Interviewer: This site on a type I restriction endonuclease from Thiolapillus sp. asks a binder to satisfy the backbone hydrogen bonds of a strand while covering nonpolar side chains bordered by charged ones.

The target sequence is: MTKENDIEQRLLTKLQDLKYTYRPDIRDREALEQNFREKFEALNCVTLTDAEFARLLEGIISTDTFACAETLRHPNTFEREDGTPLHYQLVNLKDWCRNSFEVVNQLRINTKSSFQRYDVILLLNGLPLVQIELKTLQ

The starting minibinder, 87 residues long, is: MFRELARALGEELKGRRNVVFRVRFIKSPFDLDSRPAYPFPPEGEELEEEEEEDVPVVYLIGEDDEELIEELRRELAKYGVKLRVVR

Predicted starting complex, target first:
Amino acid sequence: MTKENDIEQRLLTKLQDLKYTYRPDIRDREALEQNFREKFEALNCVTLTDAEFARLLEGIISTDTFACAETLRHPNTFEREDGTPLHYQLVNLKDWCRNSFEVVNQLRINTKSSFQRYDVILLLNGLPLVQIELKTLQ
Amino acid sequence: MFRELARALGEELKGRRNVVFRVRFIKSPFDLDSRPAYPFPPEGEELEEEEEEDVPVVYLIGEDDEELIEELRRELAKYGVKLRVVR
Repeated sequence: MTKENDIEQRLLTKLQDLKYTYRPDIRDREALEQNFREKFEALNCVTLTDAEFARLLEGIISTDTFACAETLRHPNTFEREDGTPLHYQLVNLKDWCRNSFEVVNQLRINTKSSFQRYDVILLLNGLPLVQIELKTLQ
Repeated sequence: MFRELARALGEELKGRRNVVFRVRFIKSPFDLDSRPAYPFPPEGEELEEEEEEDVPVVYLIGEDDEELIEELRRELAKYGVKLRVVR
């Protein structure tokens, strides 16, 4: 076991002591997206169709940092398949205890020409928000 | 939430040497593959610039939110941990 692997495990343990739920089952993009769907539906008390979730996820994915930050901080509106509005939030700012905090490690995501592995990712209601890399100095 | 993260990082780094955490906040939650695959600097260069000190350091990568930076700095300082921002 490498020194960096030991430190990673200690960090995971401390985060669990701080009430982060460790999710060793979330190792790829599909698992990450499915977990977000579950958290979103629970937080907003809705059940989405597959088509609705695909549209929602596409709308959340953005290259505009300000638009993503605004979506996290403020309620938004999403048009359901039946034409009615869904008013939703990604973070419960009024009741912090209702938010889900999770930690994953060794997440593998396909990139343009290679696979990327991320040491530690923190999730808030299934959204990946923080990337942490551990390094030992020589 | 970020205060809790700073506490966990501070507790892991308190009193340690030769260990750093490099931290990046993800600005587009499901667009992980649109960012550079490895935004961290080359290992050799940053290790030399990270001068040997008796205090541990957290390197915050690519963050420009000054209010967040100062909040994290204050929390880490409680554990004797420095925060340095890298662009």

How do they meet?

Designer: Every structure and outcome here is computed, not measured, and each effect reflects how a predicted interface is rated. The binder's first strand pairs with the target strand around Gln131 to Lys135. Its first helix lies against target Arg10, Leu11 and Lys14, and the loop after its strand reaches target Phe36, Leu57 and Ile61. Each trial changes the binder and is compared with the baseline, the best design so far.

Interviewer: What does p.Ile26Phe do, just past the first strand?

Designer: It ranks higher and becomes the baseline. Like isoleucine, Phe26 touches target Pro128 through Gln131 and makes a backbone hydrogen bond with Leu129, but it also reaches Ile121. Binder Pro29 gains contact with target Ile60. The larger ring probably fills this nonpolar patch more completely.

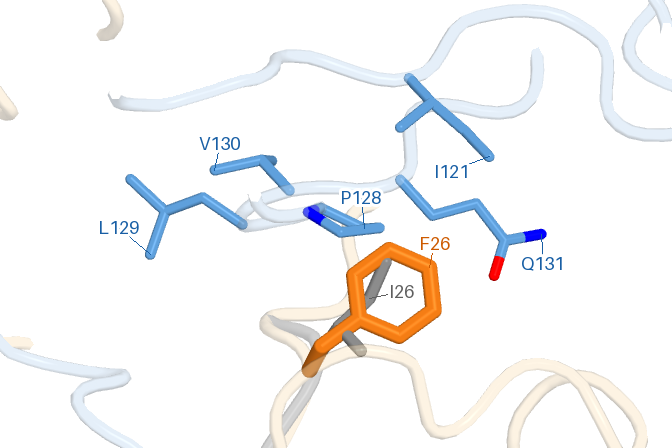
The p.Ile26Phe change, with the old side chain gray, the new one orange, and target Ile121 and Pro128 through Gln131 blue. Throughout, dashed lines are the polar contacts of just the one model drawn; only those that persist from model to model count as bonds in the text.

Interviewer: And p.Arg24His in the strand, with p.Glu51Ser in the second helix?

Designer: The pair scores below the baseline. His24 keeps the backbone pairing with target Gln131 but loses arginine's additional hydrogen bond to it. Glu51 only grazes the target, and Ser51 has no lasting contact. The lost bond is a plausible cause, though neighbouring strand contacts also shift and neither change is isolated.

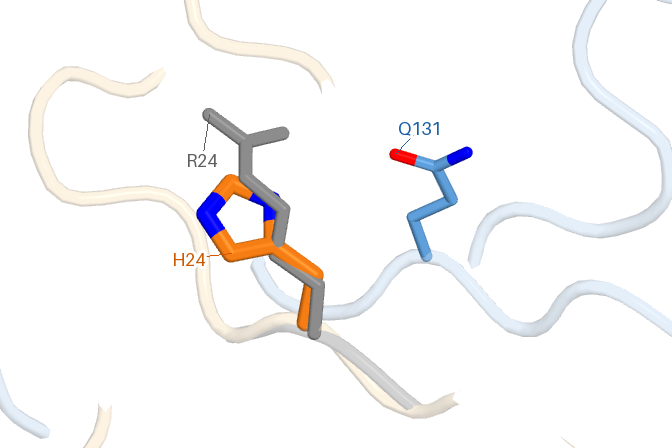
The p.Arg24His change beside target Gln131.

Interviewer: What about p.Val23Thr, in the same strand?

Designer: It ranks far lower. Val23 rests against target Ile132, whereas the variant cannot be placed reliably. Threonine has nearly valine's shape, so the likely difficulty is putting a hydroxyl where a methyl group sits in nonpolar surroundings.

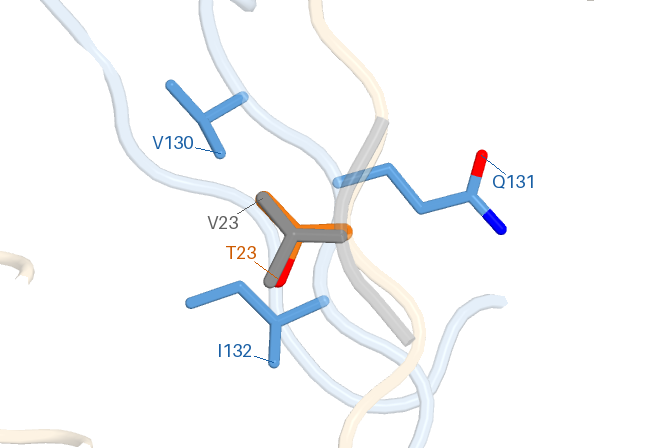
The p.Val23Thr change with target Val130, Gln131 and Ile132.

Interviewer: How does p.Asn18Gly fare, in the loop before the strand?

Designer: It is predicted to be neutral, and Asn18 stays. Either residue hydrogen bonds to target Leu137 through the backbone, an interaction that needs no side chain.

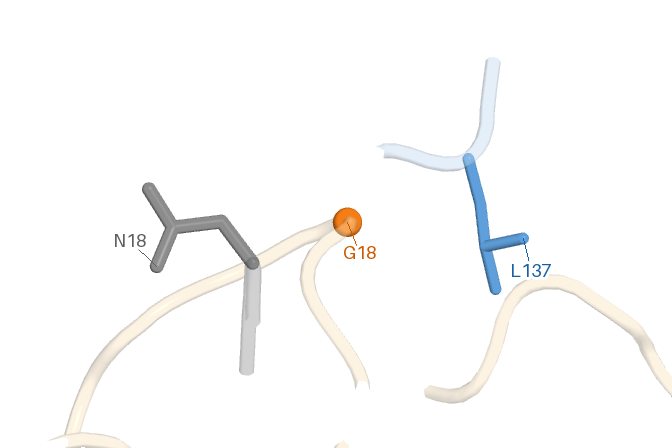
The p.Asn18Gly change beside target Leu137.

Interviewer: What happens with p.Phe25Val and p.Phe26Leu, where the strand ends?

Designer: Together they are predicted to be strongly deleterious. Phe25 lies against target Val130, while Val25 merely brushes Leu129. Leu26 retains target Pro128 and Leu129, including the backbone bond, but loses Ile121, Val130 and Gln131. Shrinking both side chains probably leaves this surface poorly covered, though the trial cannot divide the cost.

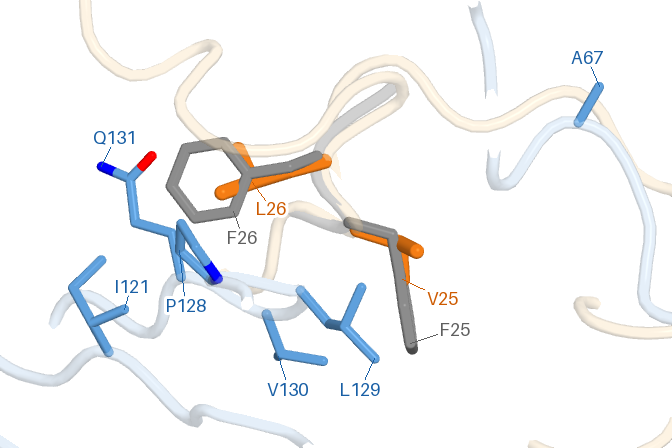
The p.Phe25Val and p.Phe26Leu changes with target Ala67, Ile121 and Pro128 through Gln131.

Interviewer: And p.Leu9Ala in the first helix, with p.Arg24Pro in the strand?

Designer: This variant scores far below the baseline, with no dependable binding arrangement. Leu9 contacts target Leu11 and Ile132, which alanine would struggle to reach. Arg24 pairs with target Gln131, and proline lacks the amide hydrogen used in strand pairing. Either change could be responsible.

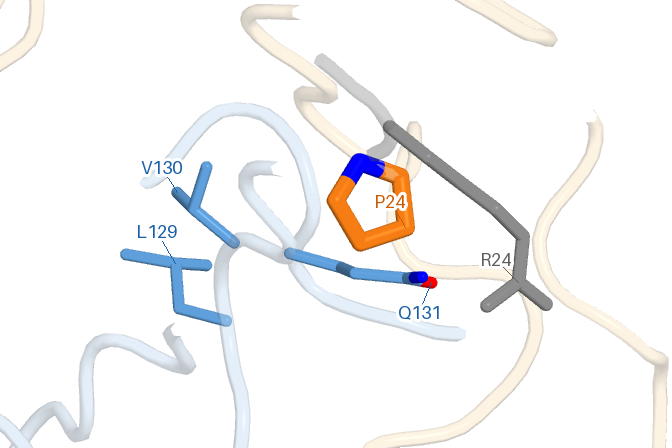
The p.Arg24Pro change, with the variant laid onto the earlier design's pose, beside target Leu129, Val130 and Gln131.

Interviewer: What of p.Glu11Arg in the helix and p.Phe21Ser in the strand?

Designer: They are predicted to be damaging. Arg11 still touches target Lys14, but a like charge replaces the salt bridge. Ser21 hydrogen bonds to the backbone of target Glu133 while giving up the ring's contacts with Ile7, Ile132 and Leu134. The new bond apparently cannot offset the combined losses.

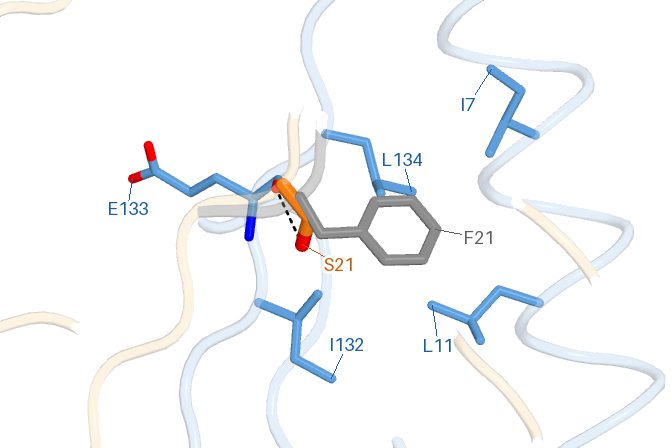
The p.Phe21Ser change with target Ile7, Leu11 and Ile132 through Leu134.

Interviewer: How about p.Ala8Val in the helix and p.Ser28Arg in the loop after the strand?

Designer: The pair is predicted to be beneficial, and both enter the baseline. Ala8 scarcely reaches target Lys14, Leu15 and Leu18, whereas Val8 settles against them. Position 28 stays in glancing contact, moving from target Ile61 and Thr63 to Thr63, Asp64 and Phe66. Closer helix packing is a plausible explanation, but neither change can be credited alone.

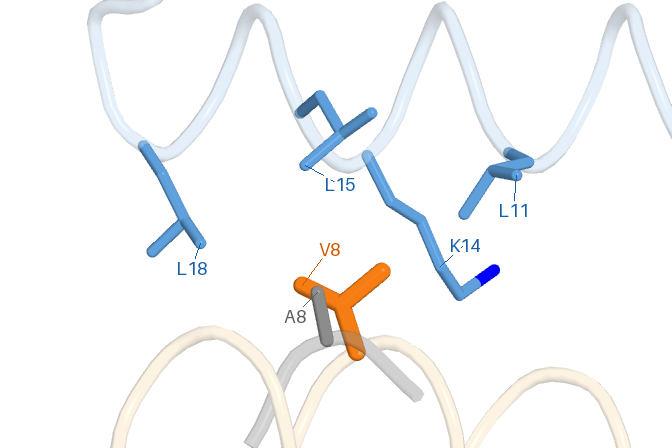
The p.Ala8Val change with target Leu11, Lys14, Leu15 and Leu18.

Interviewer: What does p.Phe26Leu do by itself?

Designer: It ranks lower, so Phe26 stays. Leucine again keeps the backbone bond but loses target Ile121, Val130 and Gln131. With both isoleucine and leucine behind phenylalanine, the ring's reach seems to matter. The steeper fall alongside p.Phe25Val suggests that change has its own cost, although the baselines differ.

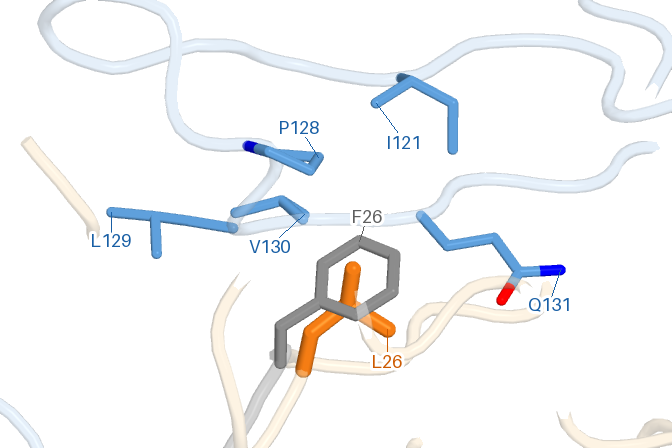
The p.Phe26Leu change with target Ile121 and Pro128 through Gln131.

Interviewer: And p.Leu32Gln, further along the binder's loop?

Designer: That scores below the baseline. Binder Leu32 sits against target Tyr118 and Pro128, while glutamine only skims Arg29. Binder Asp33 also loses its salt bridge to that arginine. A polar amide seems a poor substitute against these ring surfaces.

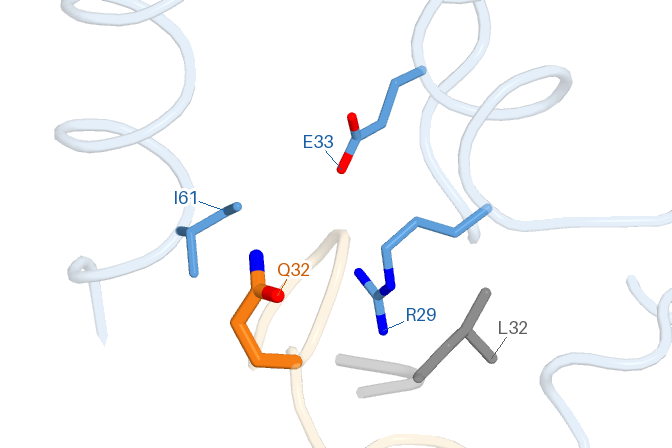
The p.Leu32Gln change, with the old binder laid onto the new pose, near target Arg29, Glu33 and Ile61.

Interviewer: Back in the strand, what about p.Val23Gln?

Designer: It is predicted to be severely damaging. Valine's contact with target Ile132 gives way to a complex too uncertain to interpret. Glutamine and threonine differ in shape but share polarity, which suggests this position needs a nonpolar side chain.

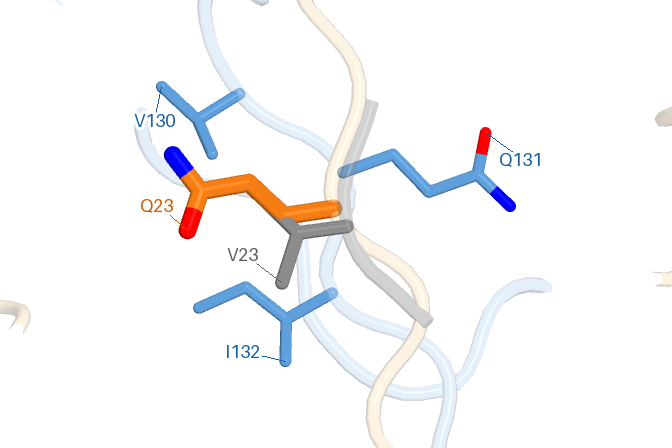
The p.Val23Gln change with target Val130, Gln131 and Ile132.

Interviewer: How do p.Glu11Asn in the helix and p.Phe40Gln in the loop fare?

Designer: They rank about level with the baseline and are not kept. Asn11 touches target Lys14, as Glu11 does in this baseline. Gln40 loses phenylalanine's contact with target Glu133, which therefore appears dispensable.

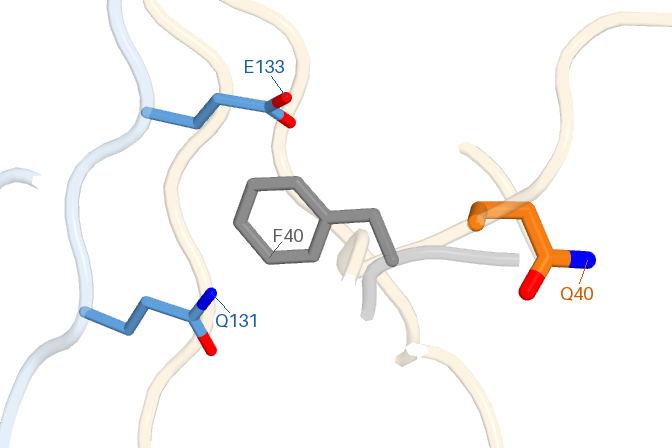
The p.Phe40Gln change with target Gln131 and Glu133.

Interviewer: What follows from p.Arg22Tyr, in the strand?

Designer: It scores above the baseline and is carried forward. Tyr22 preserves the backbone pairing with target Glu133 and adds packing against that residue. Tyrosine suits strands, and its flat ring may cover the nonpolar stem of the glutamate better than flexible arginine does.

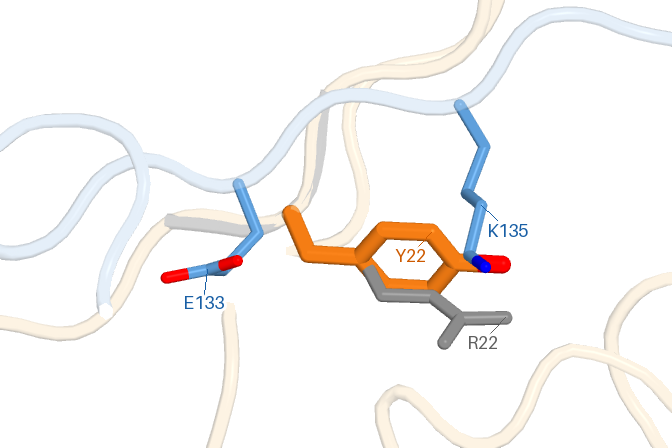
The p.Arg22Tyr change with target Glu133 and Lys135.

Interviewer: And p.Asn18Phe with p.Phe30Met, in the loops flanking the strand?

Designer: The combination ranks lower. Phe18 keeps the backbone bond to target Leu137 and adds packing there. Phe30 nestles among target Leu32, Phe36, Leu57, Ile61, Leu127 and Pro128, and methionine loses Phe36 and Leu57. A less completely filled pocket may explain the drop, but the two changes are not separated.

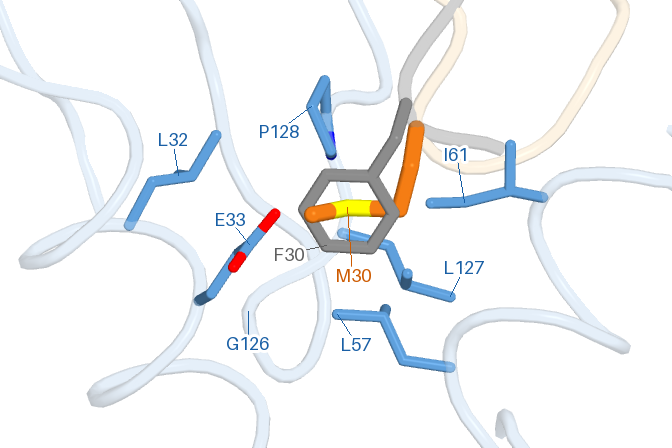
The p.Phe30Met change with target residues including Leu32, Leu57, Ile61, Leu127 and Pro128.

Interviewer: In those same loops, what about p.Asn18Val with p.Pro29Val?

Designer: They score far below the baseline, and the contacts do not explain why. Val18 keeps the bond to target Leu137, while Val29 retains target Ile60 and Phe66 and adds Leu127. Proline may hold the loop in a useful shape, but that is conjecture from a paired change.

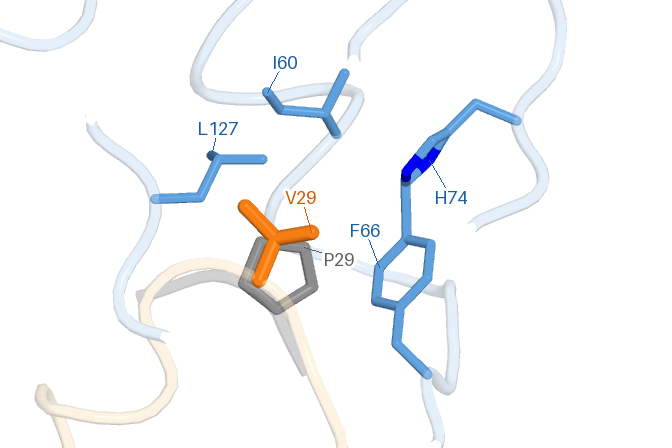
The p.Pro29Val change with target Ile60, Phe66, His74 and Leu127.

Interviewer: What comes of p.Leu9Met in the helix and p.Ala37Val in the loop?

Designer: They are predicted to be tolerated, with no clear gain, so the baseline stands. Met9 loses leucine's contact with target Ile132, and Val37 loses alanine's faint touch on target Gln116. Neither contact looks essential in this setting.

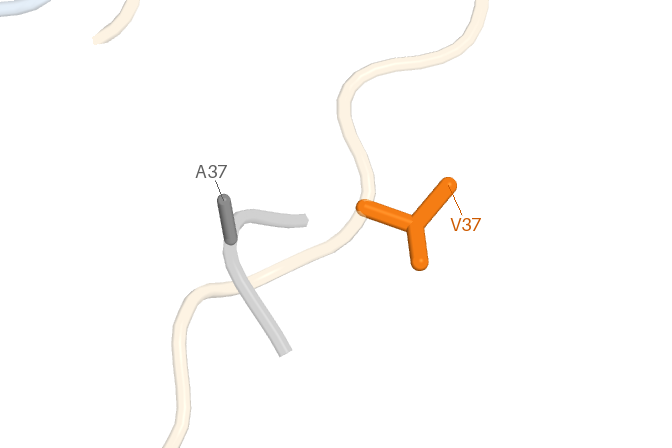
The p.Ala37Val change, with the old binder laid onto the new pose and no target residue close enough to draw.

Interviewer: And p.Val8Leu in the helix, with p.Phe30His in the loop?

Designer: This pair is predicted to be deleterious. Leu8 keeps valine's partners and adds target Leu11, although binder Leu9 loses target Ile132. His30 holds none of the ring's pocket contacts. Its more polar imidazole probably suits that hydrophobic hollow poorly, though Leu8 may contribute too.

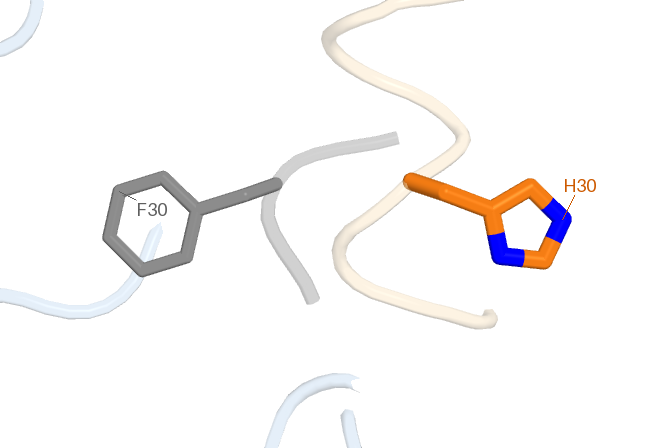
The p.Phe30His change, with the old binder laid onto the new pose and no target residue near enough to show.

Interviewer: How does p.Leu32Ile fare in the binder's loop?

Designer: It scores about the same, and leucine stays. Both touch target Ile109 and Tyr118 and make a backbone hydrogen bond to Tyr118. Isoleucine adds target Leu107 and Pro128 without evident benefit. Taken with the glutamine result, this suggests that nonpolar character matters more here than branching.

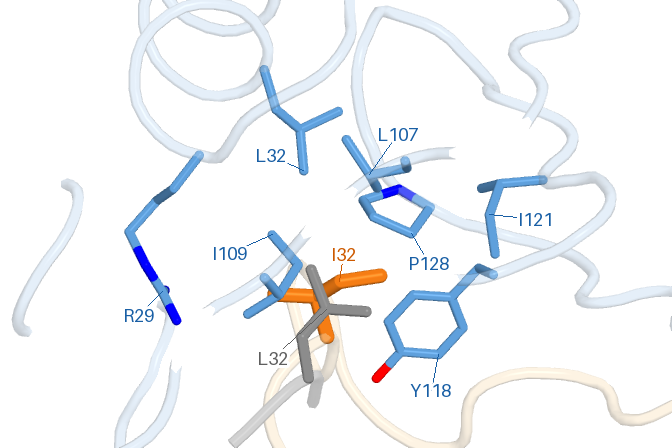
The p.Leu32Ile change with target residues including Leu107, Ile109, Tyr118 and Pro128.

Interviewer: What about p.Arg35Pro and p.Phe40Tyr, both in that loop?

Designer: They are predicted to be neutral and are not adopted. Arg35 only grazes target Tyr118, whereas Pro35 lies against it and Gln116. Neither ring at position 40 makes a persistent contact. Extra packing in this stretch seems to add little.

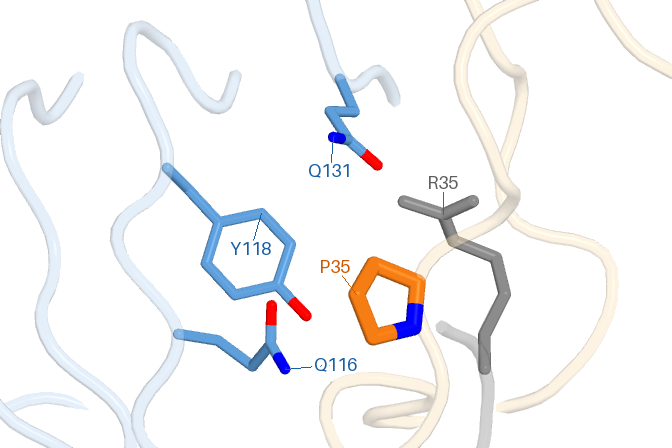
The p.Arg35Pro change with target Gln116, Tyr118 and Gln131.

Interviewer: Which design is best overall?

Designer: The one carrying p.Ala8Val, p.Arg22Tyr, p.Ile26Phe and p.Ser28Arg. It ranks far higher than the start, and its interface is predicted with confidence.

Its sequence is: MFRELARVLGEELKGRRNVVFYVRFFKRPFDLDSRPAYPFPPEGEELEEEEEEDVPVVYLIGEDDEELIEELRRELAKYGVKLRVVR

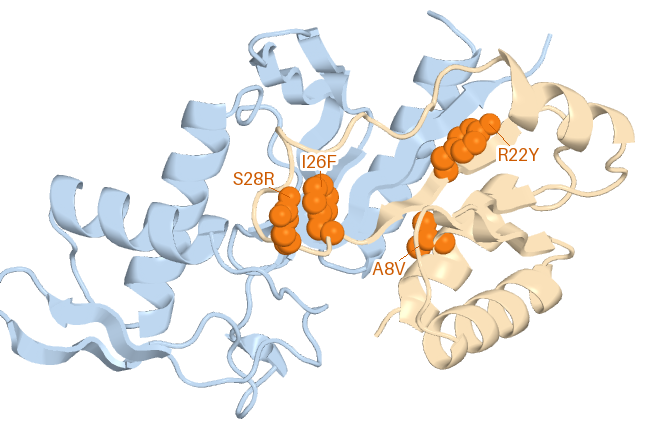
The whole final complex, with the target pale blue, the binder pale orange, and side chains that differ from the start as orange spheres.

Interviewer: So what does this target want from a binder?

Designer: The predictions favor a strand whose backbone pairs along target Leu129 to Leu137, supported by nonpolar side chains. Single changes give the clearest guidance: binder Phe26 to reach target Ile121, Tyr22 against target Glu133, valine rather than a polar residue at 23, and leucine or isoleucine at 32 beside target Tyr118.

Paired changes, with less certainty, favor keeping binder Phe21 and Phe25 on the strand, Arg24 for its extra hydrogen bond, Pro29 in the loop, and Phe30 in the pocket lined by target Phe36 and Leu57. They also favor binder Val8 against the target helix, together with Arg28. Binder positions 35, 37 and 40 look more permissive.

The predictions argue against shrinking the interface's central aromatic rings, placing polar groups on its hydrophobic patches, or putting proline in the paired strand. They favor filling the nonpolar surface beside that strand while leaving its backbone hydrogen bonds intact.